The target is YhcF, a GntR-family DNA-binding transcriptional regulator from Sporosarcina: MLEMDGEKPIYVQIAEWLEREIIDETLKTDAKVYSQYQLAELFNINPATAGKGLTILLDAELIYKKRGLGTFVSADARKKLLAKRKDRTLRRLVHELLDEAKLLGIEEEQLFQLIRAERKERL

The starting binder is an antibody Fv: VH: QVQLQQSGAELVKPGASVKLSCTPSGFTYSNYAIQWVKQRPEQGLEWIGRIFPKYGNIKYDPKFQGKATITADTSSNTAYLQLSSLTSEDTAVYYCASGYSGDDPPYGLAYWGQGTTVTVSS VL: DIEMTQSPSSLGVSVGEKVTMSCKSSQNVEYSDVGYTPLAWYQQKPGQSPKLLIYWASNRYSGVPDRFTGTGSGTDFTLTISSVKAEDLAVYYCQQGYNFIYTFGAGTKLELK

The two are predicted to dock like this:
Amino acid sequence: MLEMDGEKPIYVQIAEWLEREIIDETLKTDAKVYSQYQLAELFNINPATAGKGLTILLDAELIYKKRGLGTFVSADARKKLLAKRKDRTLRRLVHELLDEAKLLGIEEEQLFQLIRAERKERL
Amino acid sequence: QVQLQQSGAELVKPGASVKLSCTPSGFTYSNYAIQWVKQRPEQGLEWIGRIFPKYGNIKYDPKFQGKATITADTSSNTAYLQLSSLTSEDTAVYYCASGYSGDDPPYGLAYWGQGTTVTVSS
Amino acid sequence: DIEMTQSPSSLGVSVGEKVTMSCKSSQNVEYSDVGYTPLAWYQQKPGQSPKLLIYWASNRYSGVPDRFTGTGSGTDFTLTISSVKAEDLAVYYCQQGYNFIYTFGAGTKLELK
């Protein structure tokens, strides 16, 4: 689902949509990916914009081309994407933690002590 | 050998509904669209809309919104066209068609079904 | 909405004649940034499904005789039959697909004089 008047450029949203298709295994290794023209029709956008979205995945080697046959999912695509998502998720959770700590008036050293205490209890 | 096999002719009364089918075969990949085209007697071709059966994504010509409902069965990739509140203006041949071109820009509608005649008669 | 205007609506011809028919769109139907023109021509004989003749304004589809030539760009498109045969007697439709709403022209009927 694209958000036409959202903060992210449309071509970024297309790239993220394709990444989710790979992560959830709707598109498995060597599966054929929509062409820029099929994506343009599917999402009702300009073909050049859809092409930019595909280029993001091509440059990251998440997909590959076979000339005349189309574009296909790379063998390590899902592994790469899961690693990237883990890093992004951790950053987001830390950001949310810092926001809540600010609301509660928790000082940075108190926050570190809480983290250490929680880690110690889980070991 | 791509083929689009359509359901048989329909004779229906005004005010009724009808559901037509189009079953593709011979496509190498499943990420194609099925399009529906209307042709009234002595008139030209009118595009109704299309569906991508894999995702259920649908687009209609605004003139057919409320009249036509396009669906698909993802297991067989059969596309359906339902026409509601039938009138004499719905008497026509209804074609399904497709134009998959791999990585190239679409060629247009390279593959056509044989057509289904719908006759609305009181 | 893009309107497609075909002319003439019908045309009487003799076998062997050169025939030209016109298709005009109400606005540009070319994706110039990718070099793609979603403009096609179809032939339909009585009782038959349409057949694709020309795609991308000027490319012949597989199996189409070389007497059929599509030309034009932007808003003005032409189908030419260099030497008409009896089997070419049909209705010819143009179609545009810009912005994924597909619009057919009203057709040009080619008849034997």

The site centers on a helical stretch of the target bearing Tyr37, Gln38, Ala40, Glu41 and Leu42. Loop residues Lys32, Tyr34 and Asn44 flank it, and Trp17, Glu21 and Pro47 extend the surface. Numbering runs sequentially along each chain, without an antibody scheme. The structures here are computed rather than measured, so read every binding outcome as a prediction too.

## Round 1

Q: Is there any binding benefit from heavy-chain N31I, Y32T, G102D and Y107N?

A: Yes, a predicted benefit over the start. Heavy-chain Asn31 rests against target Tyr34 and makes a backbone hydrogen bond with Gln38. Ile31 trades that bond for packing against both residues, which may suit its branched, nonpolar side chain.

Heavy-chain Asp102 only grazes target Lys32 and Gln38, and positions 32 and 107 make no lasting contact. Elsewhere, heavy-chain Gln35 gains a hydrogen bond to target Glu41, while Lys59 loses its bond to target Asn44. No single swap can take the credit, and all four carry forward into the reference, the best design so far.

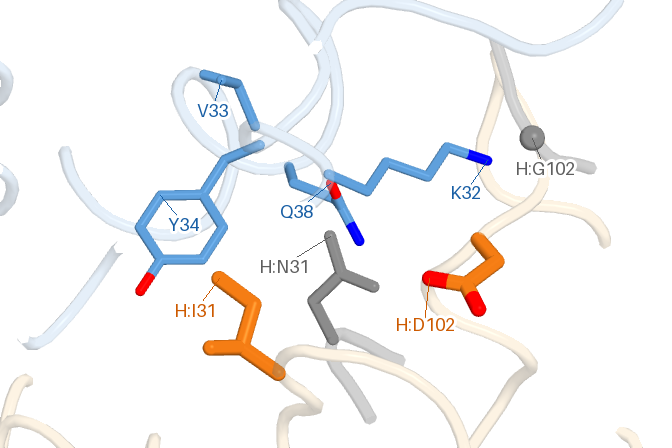
Heavy-chain N31I and G102D, with old side chains in gray and new ones in orange, beside target Lys32, Tyr34 and Gln38 in blue. Here and below, any dashes link polar atoms that lie close in one sampled model; some don't hold up in repeat predictions, and the text doesn't count them.

## Round 2

Q: How does a variant with heavy-chain S30T, G56Y and D104Y and light-chain N99D compare with the reference in affinity?

A: It is predicted to fall far short. Heavy-chain Ser30 touches target Tyr34 and hydrogen-bonds to Gln38, whereas none of the new residues holds a steady contact. The binder shifts, losing the heavy-chain Gln35 bond to target Glu41. Threonine's extra methyl may fit poorly, though the other swaps could also be responsible.

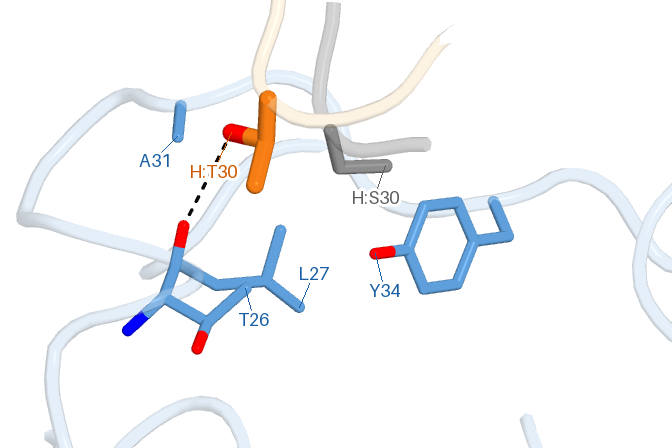
Heavy-chain S30T near target Thr26, Leu27 and Tyr34, with the old binder laid onto the new pose.

## Round 3

Q: What is the expected binding outcome of heavy-chain I31F, R50K, K54R and D104L?

A: Probably much weaker binding. Heavy-chain Arg50 forms a salt bridge with target Glu41 and a hydrogen bond to Asn44. Lys50 still reaches the Glu41 backbone but loses those links, suggesting that arginine's broad, flat tip matters beyond its charge.

Heavy-chain Arg54 bonds to target Thr26 where lysine bonds to Tyr34, and Leu104 finds no partner. Phe31 adds contact with target Leu42 without rescuing the set.

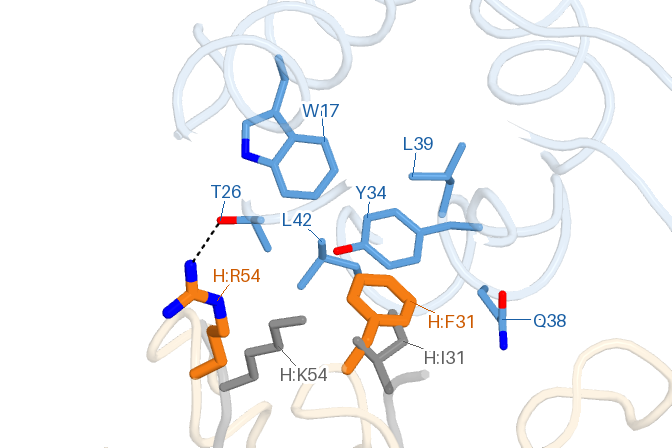
Heavy-chain I31F and K54R with target Thr26, Tyr34, Gln38 and Leu42.

## Round 4

Q: Does binding gain anything from heavy-chain P105K and G108I with light-chain G97N and F100L?

A: Yes, a gain is predicted. Light-chain Phe100 lies against target Ala40 and Glu41, while the smaller Leu100 lies against Ala40 and Asn44. Heavy-chain Lys105 gives up most of proline's contact with target Tyr37, and the other two positions stay off the target.

Heavy-chain Asn107, idle when first introduced, now nestles against target Tyr37 and hydrogen-bonds to its backbone. The benefit may therefore be indirect, arising from how the loops settle. All four swaps carry forward into the new reference.

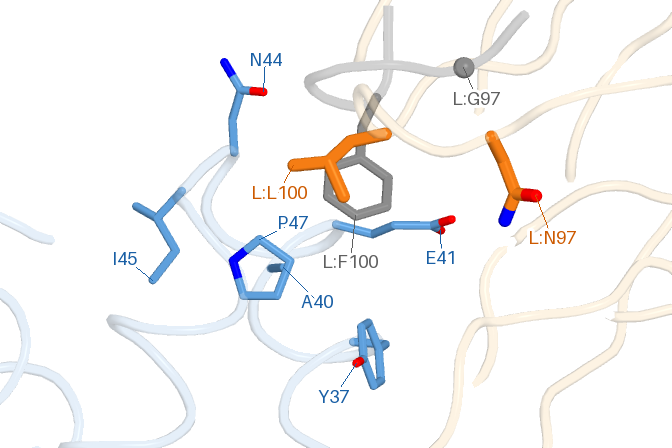
Light-chain F100L and G97N with target Tyr37, Ala40, Glu41 and Asn44.

## Round 5

Q: How does affinity with heavy-chain I31L, Y55F, P106D and N107S compare with the reference?

A: The computed affinity is far lower. Heavy-chain Tyr55 hydrogen-bonds to target Glu21 and Tyr34. Phe55 still meets target Trp17 and Leu42 but lacks the hydroxyl for those bonds.

Heavy-chain Asn107 bonds to target Glu41 and the Tyr37 backbone, whereas the shorter Ser107 merely brushes Glu41. Leu31 and Asp106 keep their predecessors' partners, so the missing polar links are a plausible cause.

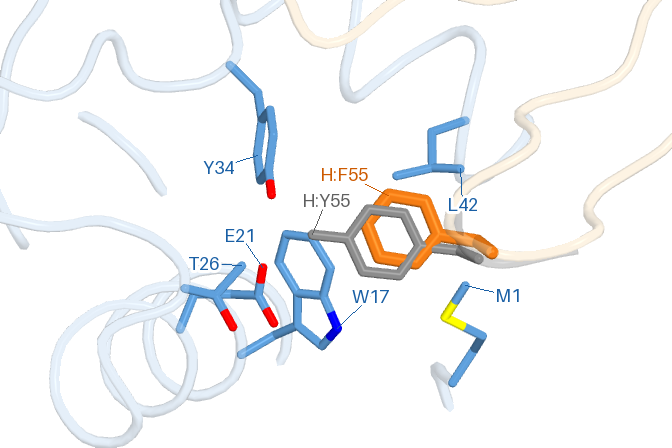
Heavy-chain Y55F among target Trp17, Glu21, Tyr34 and Leu42.

## Round 6

Q: What should we expect from heavy-chain R50W, Y55W, D102S and D104E?

A: Probably greatly diminished binding. The variant cannot be placed reliably, so its contacts are unknown. In the reference, heavy-chain Arg50 and Asp102 form salt bridges with target Glu41 and Lys32, respectively. The swaps remove both binder charges and the Tyr55 hydroxyl, and the bulky tryptophans may be hard to accommodate.

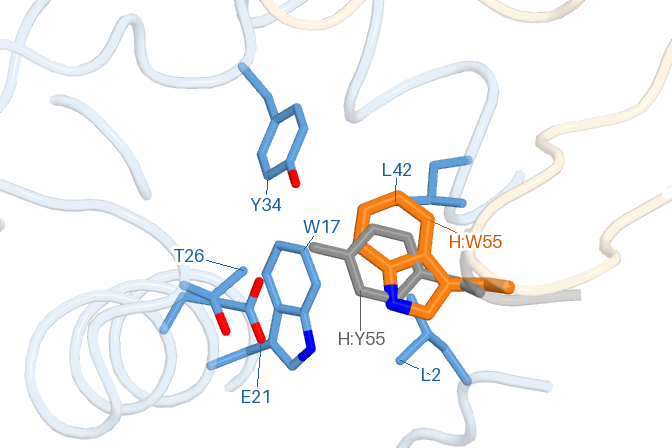
Heavy-chain Y55W with target Trp17, Glu21, Tyr34 and Leu42.

## Round 7

Q: Any binding benefit from heavy-chain A33H, R50H, K59T and Y100Q?

A: None. The set is a large predicted liability. Heavy-chain His50, shorter than arginine and mostly neutral, touches target Glu41 without the salt bridge or backbone bond. Heavy-chain Gln35 also lets go of Glu41, which His33, like alanine, only skims.

Heavy-chain Gln100 loses tyrosine's packing against target Gln38, and Thr59 loses a faint contact with target Asn44. The looser hold on Glu41 likely contributes to the drop.

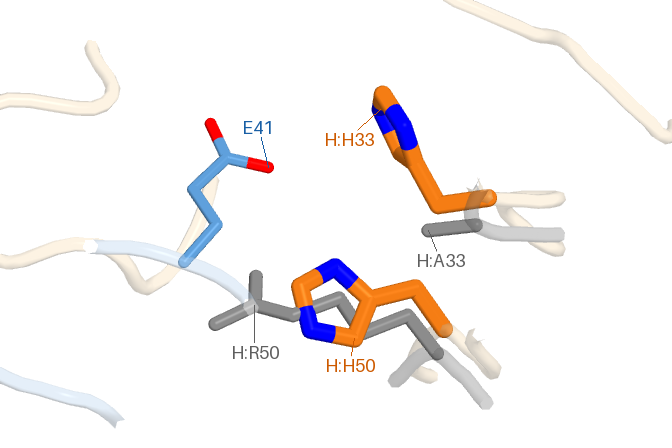
Heavy-chain R50H and A33H beside target Glu41.

## Round 8

Q: How does the heavy-chain I31F, R50K, N57T and Y100H variant measure up to the reference?

A: It trails far behind in predicted affinity. No trustworthy pose emerges, leaving only the old contacts as clues. Heavy-chain Arg50 pairs with target Glu41, Asn57 bonds to the backbone of target Leu42, and Ile31 and Tyr100 cover target Tyr34 and Gln38. Even chemically similar replacements may miss the geometry these contacts need.

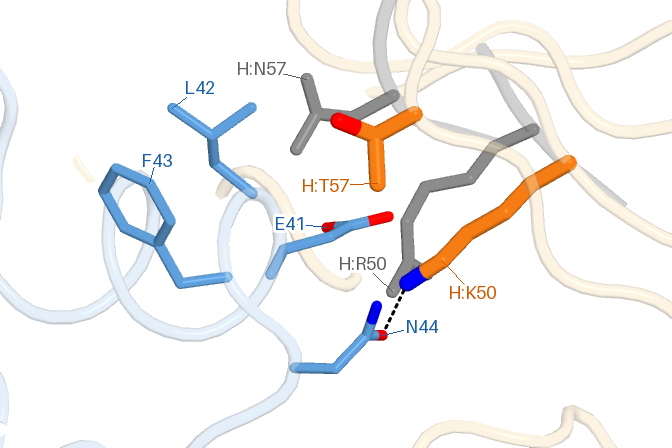
Heavy-chain R50K and N57T with target Glu41, Leu42, Phe43 and Asn44.

## Round 9

Q: What is the likely effect of heavy-chain S30E, Y55F, S101G and N107T?

A: Binding is expected to weaken sharply. Heavy-chain Phe55 again forfeits the bonds to target Glu21 and Tyr34. Thr107 leans on target Tyr37 and Gln38 but makes none of asparagine's hydrogen bonds. Glu30 and Gly101 contribute little contact.

Target Glu41 also loses its bond with heavy-chain Gln35 and its salt bridge with Arg50, although neither is swapped. This suggests that its partners depend on one another for positioning.

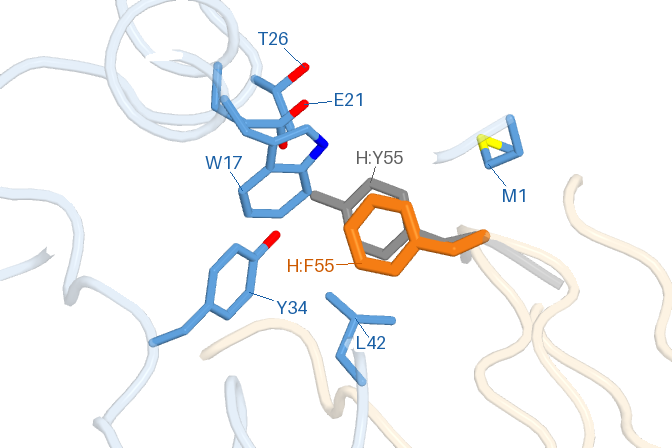
Heavy-chain Y55F beside target Trp17, Glu21, Tyr34 and Leu42.

## Round 10

Q: Do heavy-chain Y55F, N57F, P106D and N107S bring any binding benefit?

A: No, they carry a heavy predicted cost. Heavy-chain Phe57 touches target Met1 and Leu42, but its ring cannot reproduce asparagine's bond to the Leu42 backbone. The hydrogen bonds from heavy-chain positions 55 and 107 disappear too. Asp106 leaves target Tyr37 for Gln38 and a bond to Ser35, apparently too little compensation.

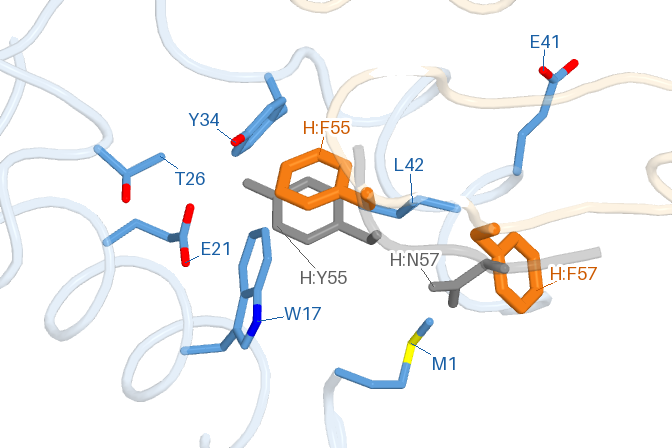
Heavy-chain Y55F and N57F with target Met1, Trp17, Glu21, Tyr34 and Leu42.

## Round 11

Q: Where do heavy-chain P106T and N107R with light-chain Y31F and L100P leave affinity relative to the reference?

A: Far below it, as modeled. The binder changes position, and the long heavy-chain Arg107 bonds to the backbone of target Ala40, abandoning asparagine's bonds to Tyr37 and Glu41. Thr106 keeps contact with target Tyr37 and adds Gln38.

Light-chain Phe31 loses target Tyr37, and Pro100 loses target Ala40. Arginine may be too long here, but the shift makes blame hard to assign.

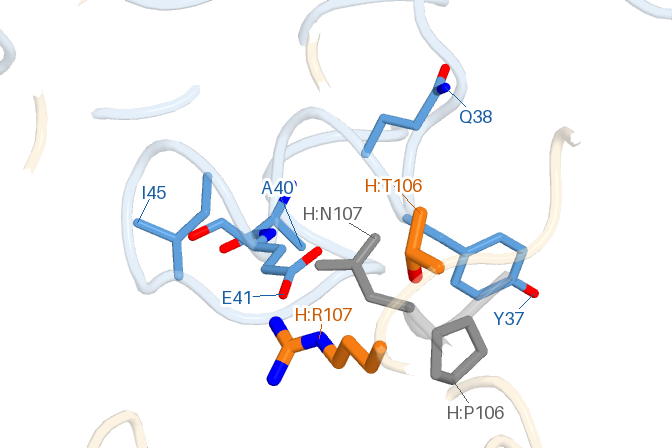
Heavy-chain N107R and P106T near target Tyr37, Gln38, Ala40 and Glu41, with the old binder laid onto the new pose.

## Round 12

Q: What binding outcome is expected from heavy-chain R50H, S101R and D102E with light-chain Y31I?

A: A steep loss is predicted. Without a dependable pose, the explanation stays tentative. Heavy-chain His50 lacks the salt bridge to target Glu41 in round 7 and may lack it here, while Arg101 could repel target Lys32. Heavy-chain Glu102 keeps its charge but changes its reach, and light-chain Ile31 removes a ring that meets target Tyr37 and Pro47.

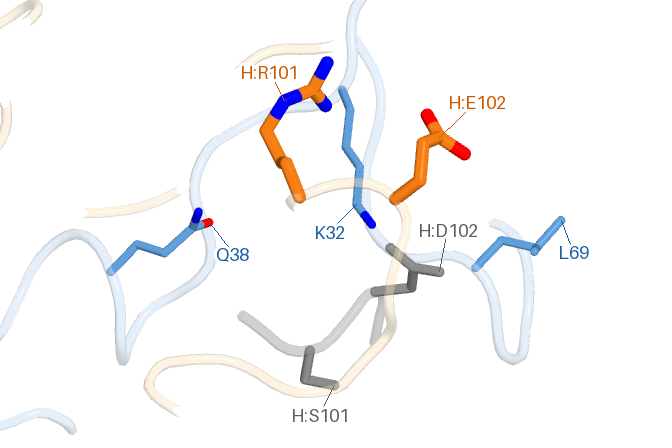
Heavy-chain S101R and D102E near target Lys32, Gln38 and Leu69, with the variant laid onto the reference pose.

## Round 13

Q: Is binding helped by heavy-chain R50Y, F52D, N57D and P106L?

A: No, the prediction is a severe penalty. The bound arrangement is uncertain. In the reference, heavy-chain Arg50, Phe52 and Asn57 gather around target Glu41 and Leu42, and Pro106 rests on target Tyr37. Removing a positive charge and adding two negative ones plausibly repels Glu41 and strips nonpolar cover from Leu42.

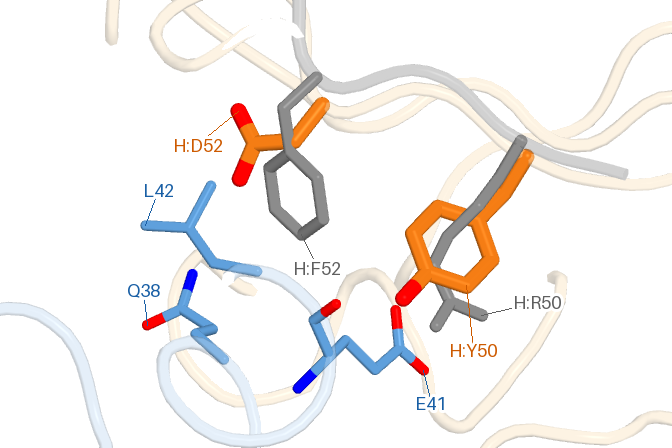
Heavy-chain F52D and R50Y near target Gln38, Glu41 and Leu42, with the variant laid onto the reference pose.

## Round 14

Q: How does a variant with heavy-chain I31S, F52I and D102N and light-chain Y102Q compare with the reference?

A: Its predicted affinity falls far short. The modeled complex is too uncertain to reveal new contacts. Smaller side chains at heavy-chain positions 31 and 52 may reduce packing against target Tyr34 and Leu42, and neutral Asn102 cannot form a salt bridge with target Lys32. Replacing light-chain Tyr102 also removes a ring whose hydroxyl bonds to target Glu41.

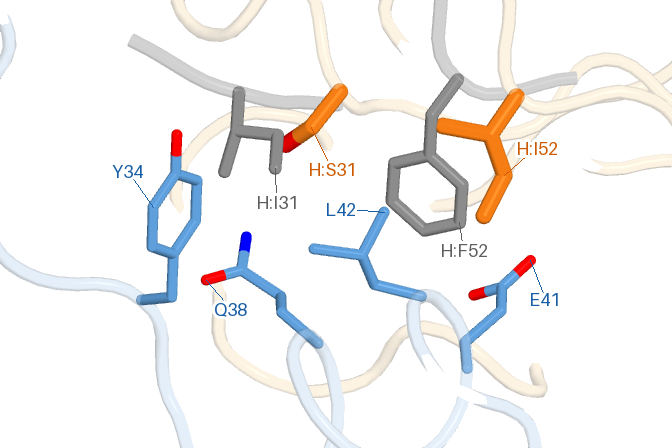
Heavy-chain F52I and I31S with target Tyr34, Gln38, Glu41 and Leu42.

## What the predictions favor

The best design is the round 4 reference, predicted to bind far better than the start. It carries heavy-chain N31I, Y32T, G102D, P105K, Y107N and G108I, plus light-chain G97N and F100L.

Its sequence is: VH: QVQLQQSGAELVKPGASVKLSCTPSGFTYSITAIQWVKQRPEQGLEWIGRIFPKYGNIKYDPKFQGKATITADTSSNTAYLQLSSLTSEDTAVYYCASGYSDDDKPNILAYWGQGTTVTVSS VL: DIEMTQSPSSLGVSVGEKVTMSCKSSQNVEYSDVGYTPLAWYQQKPGQSPKLLIYWASNRYSGVPDRFTGTGSGTDFTLTISSVKAEDLAVYYCQQNYNLIYTFGAGTKLELK

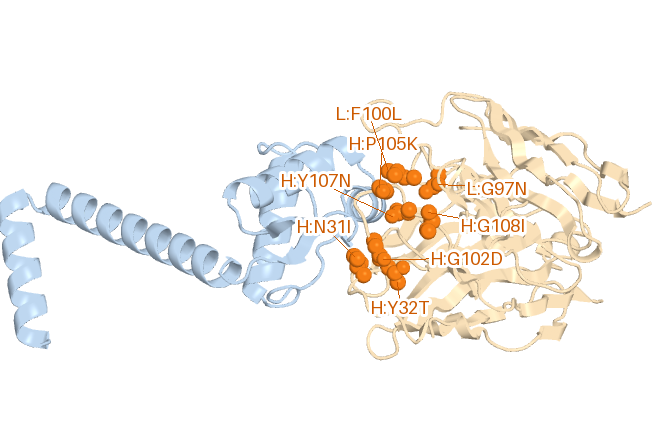
The whole final complex, with the target in pale blue, the binder in pale orange and side chains that differ from the start as orange spheres.

Because the swaps come in groups, each position's preference is an inference. The predictions chiefly favor surrounding target Glu41 with hydrogen-bond donors: charged heavy-chain Arg50, the amides of heavy-chain Gln35 and Asn107, and the hydroxyl of light-chain Tyr102.

Around that center, they favor a hydroxyl-bearing ring at heavy-chain 55 for target Trp17, Glu21 and Tyr34, an amide at heavy-chain 57 for the Leu42 backbone, and aspartate at heavy-chain 102 for Lys32. Nonpolar and aromatic side chains supply the packing. Heavy-chain Ile31, Phe52, Tyr100 and Pro106 meet target Tyr34, Leu42, Gln38 and Tyr37, respectively, while light-chain Tyr31 and Leu100 cover target Pro47 and Ala40.

The predictions argue against replacing heavy-chain Arg50, even with lysine, or adding acidic residues near target Glu41. They also disfavor giving up the hydrogen bonds of heavy-chain Tyr55 and Asn107, even when the replacements still touch the target.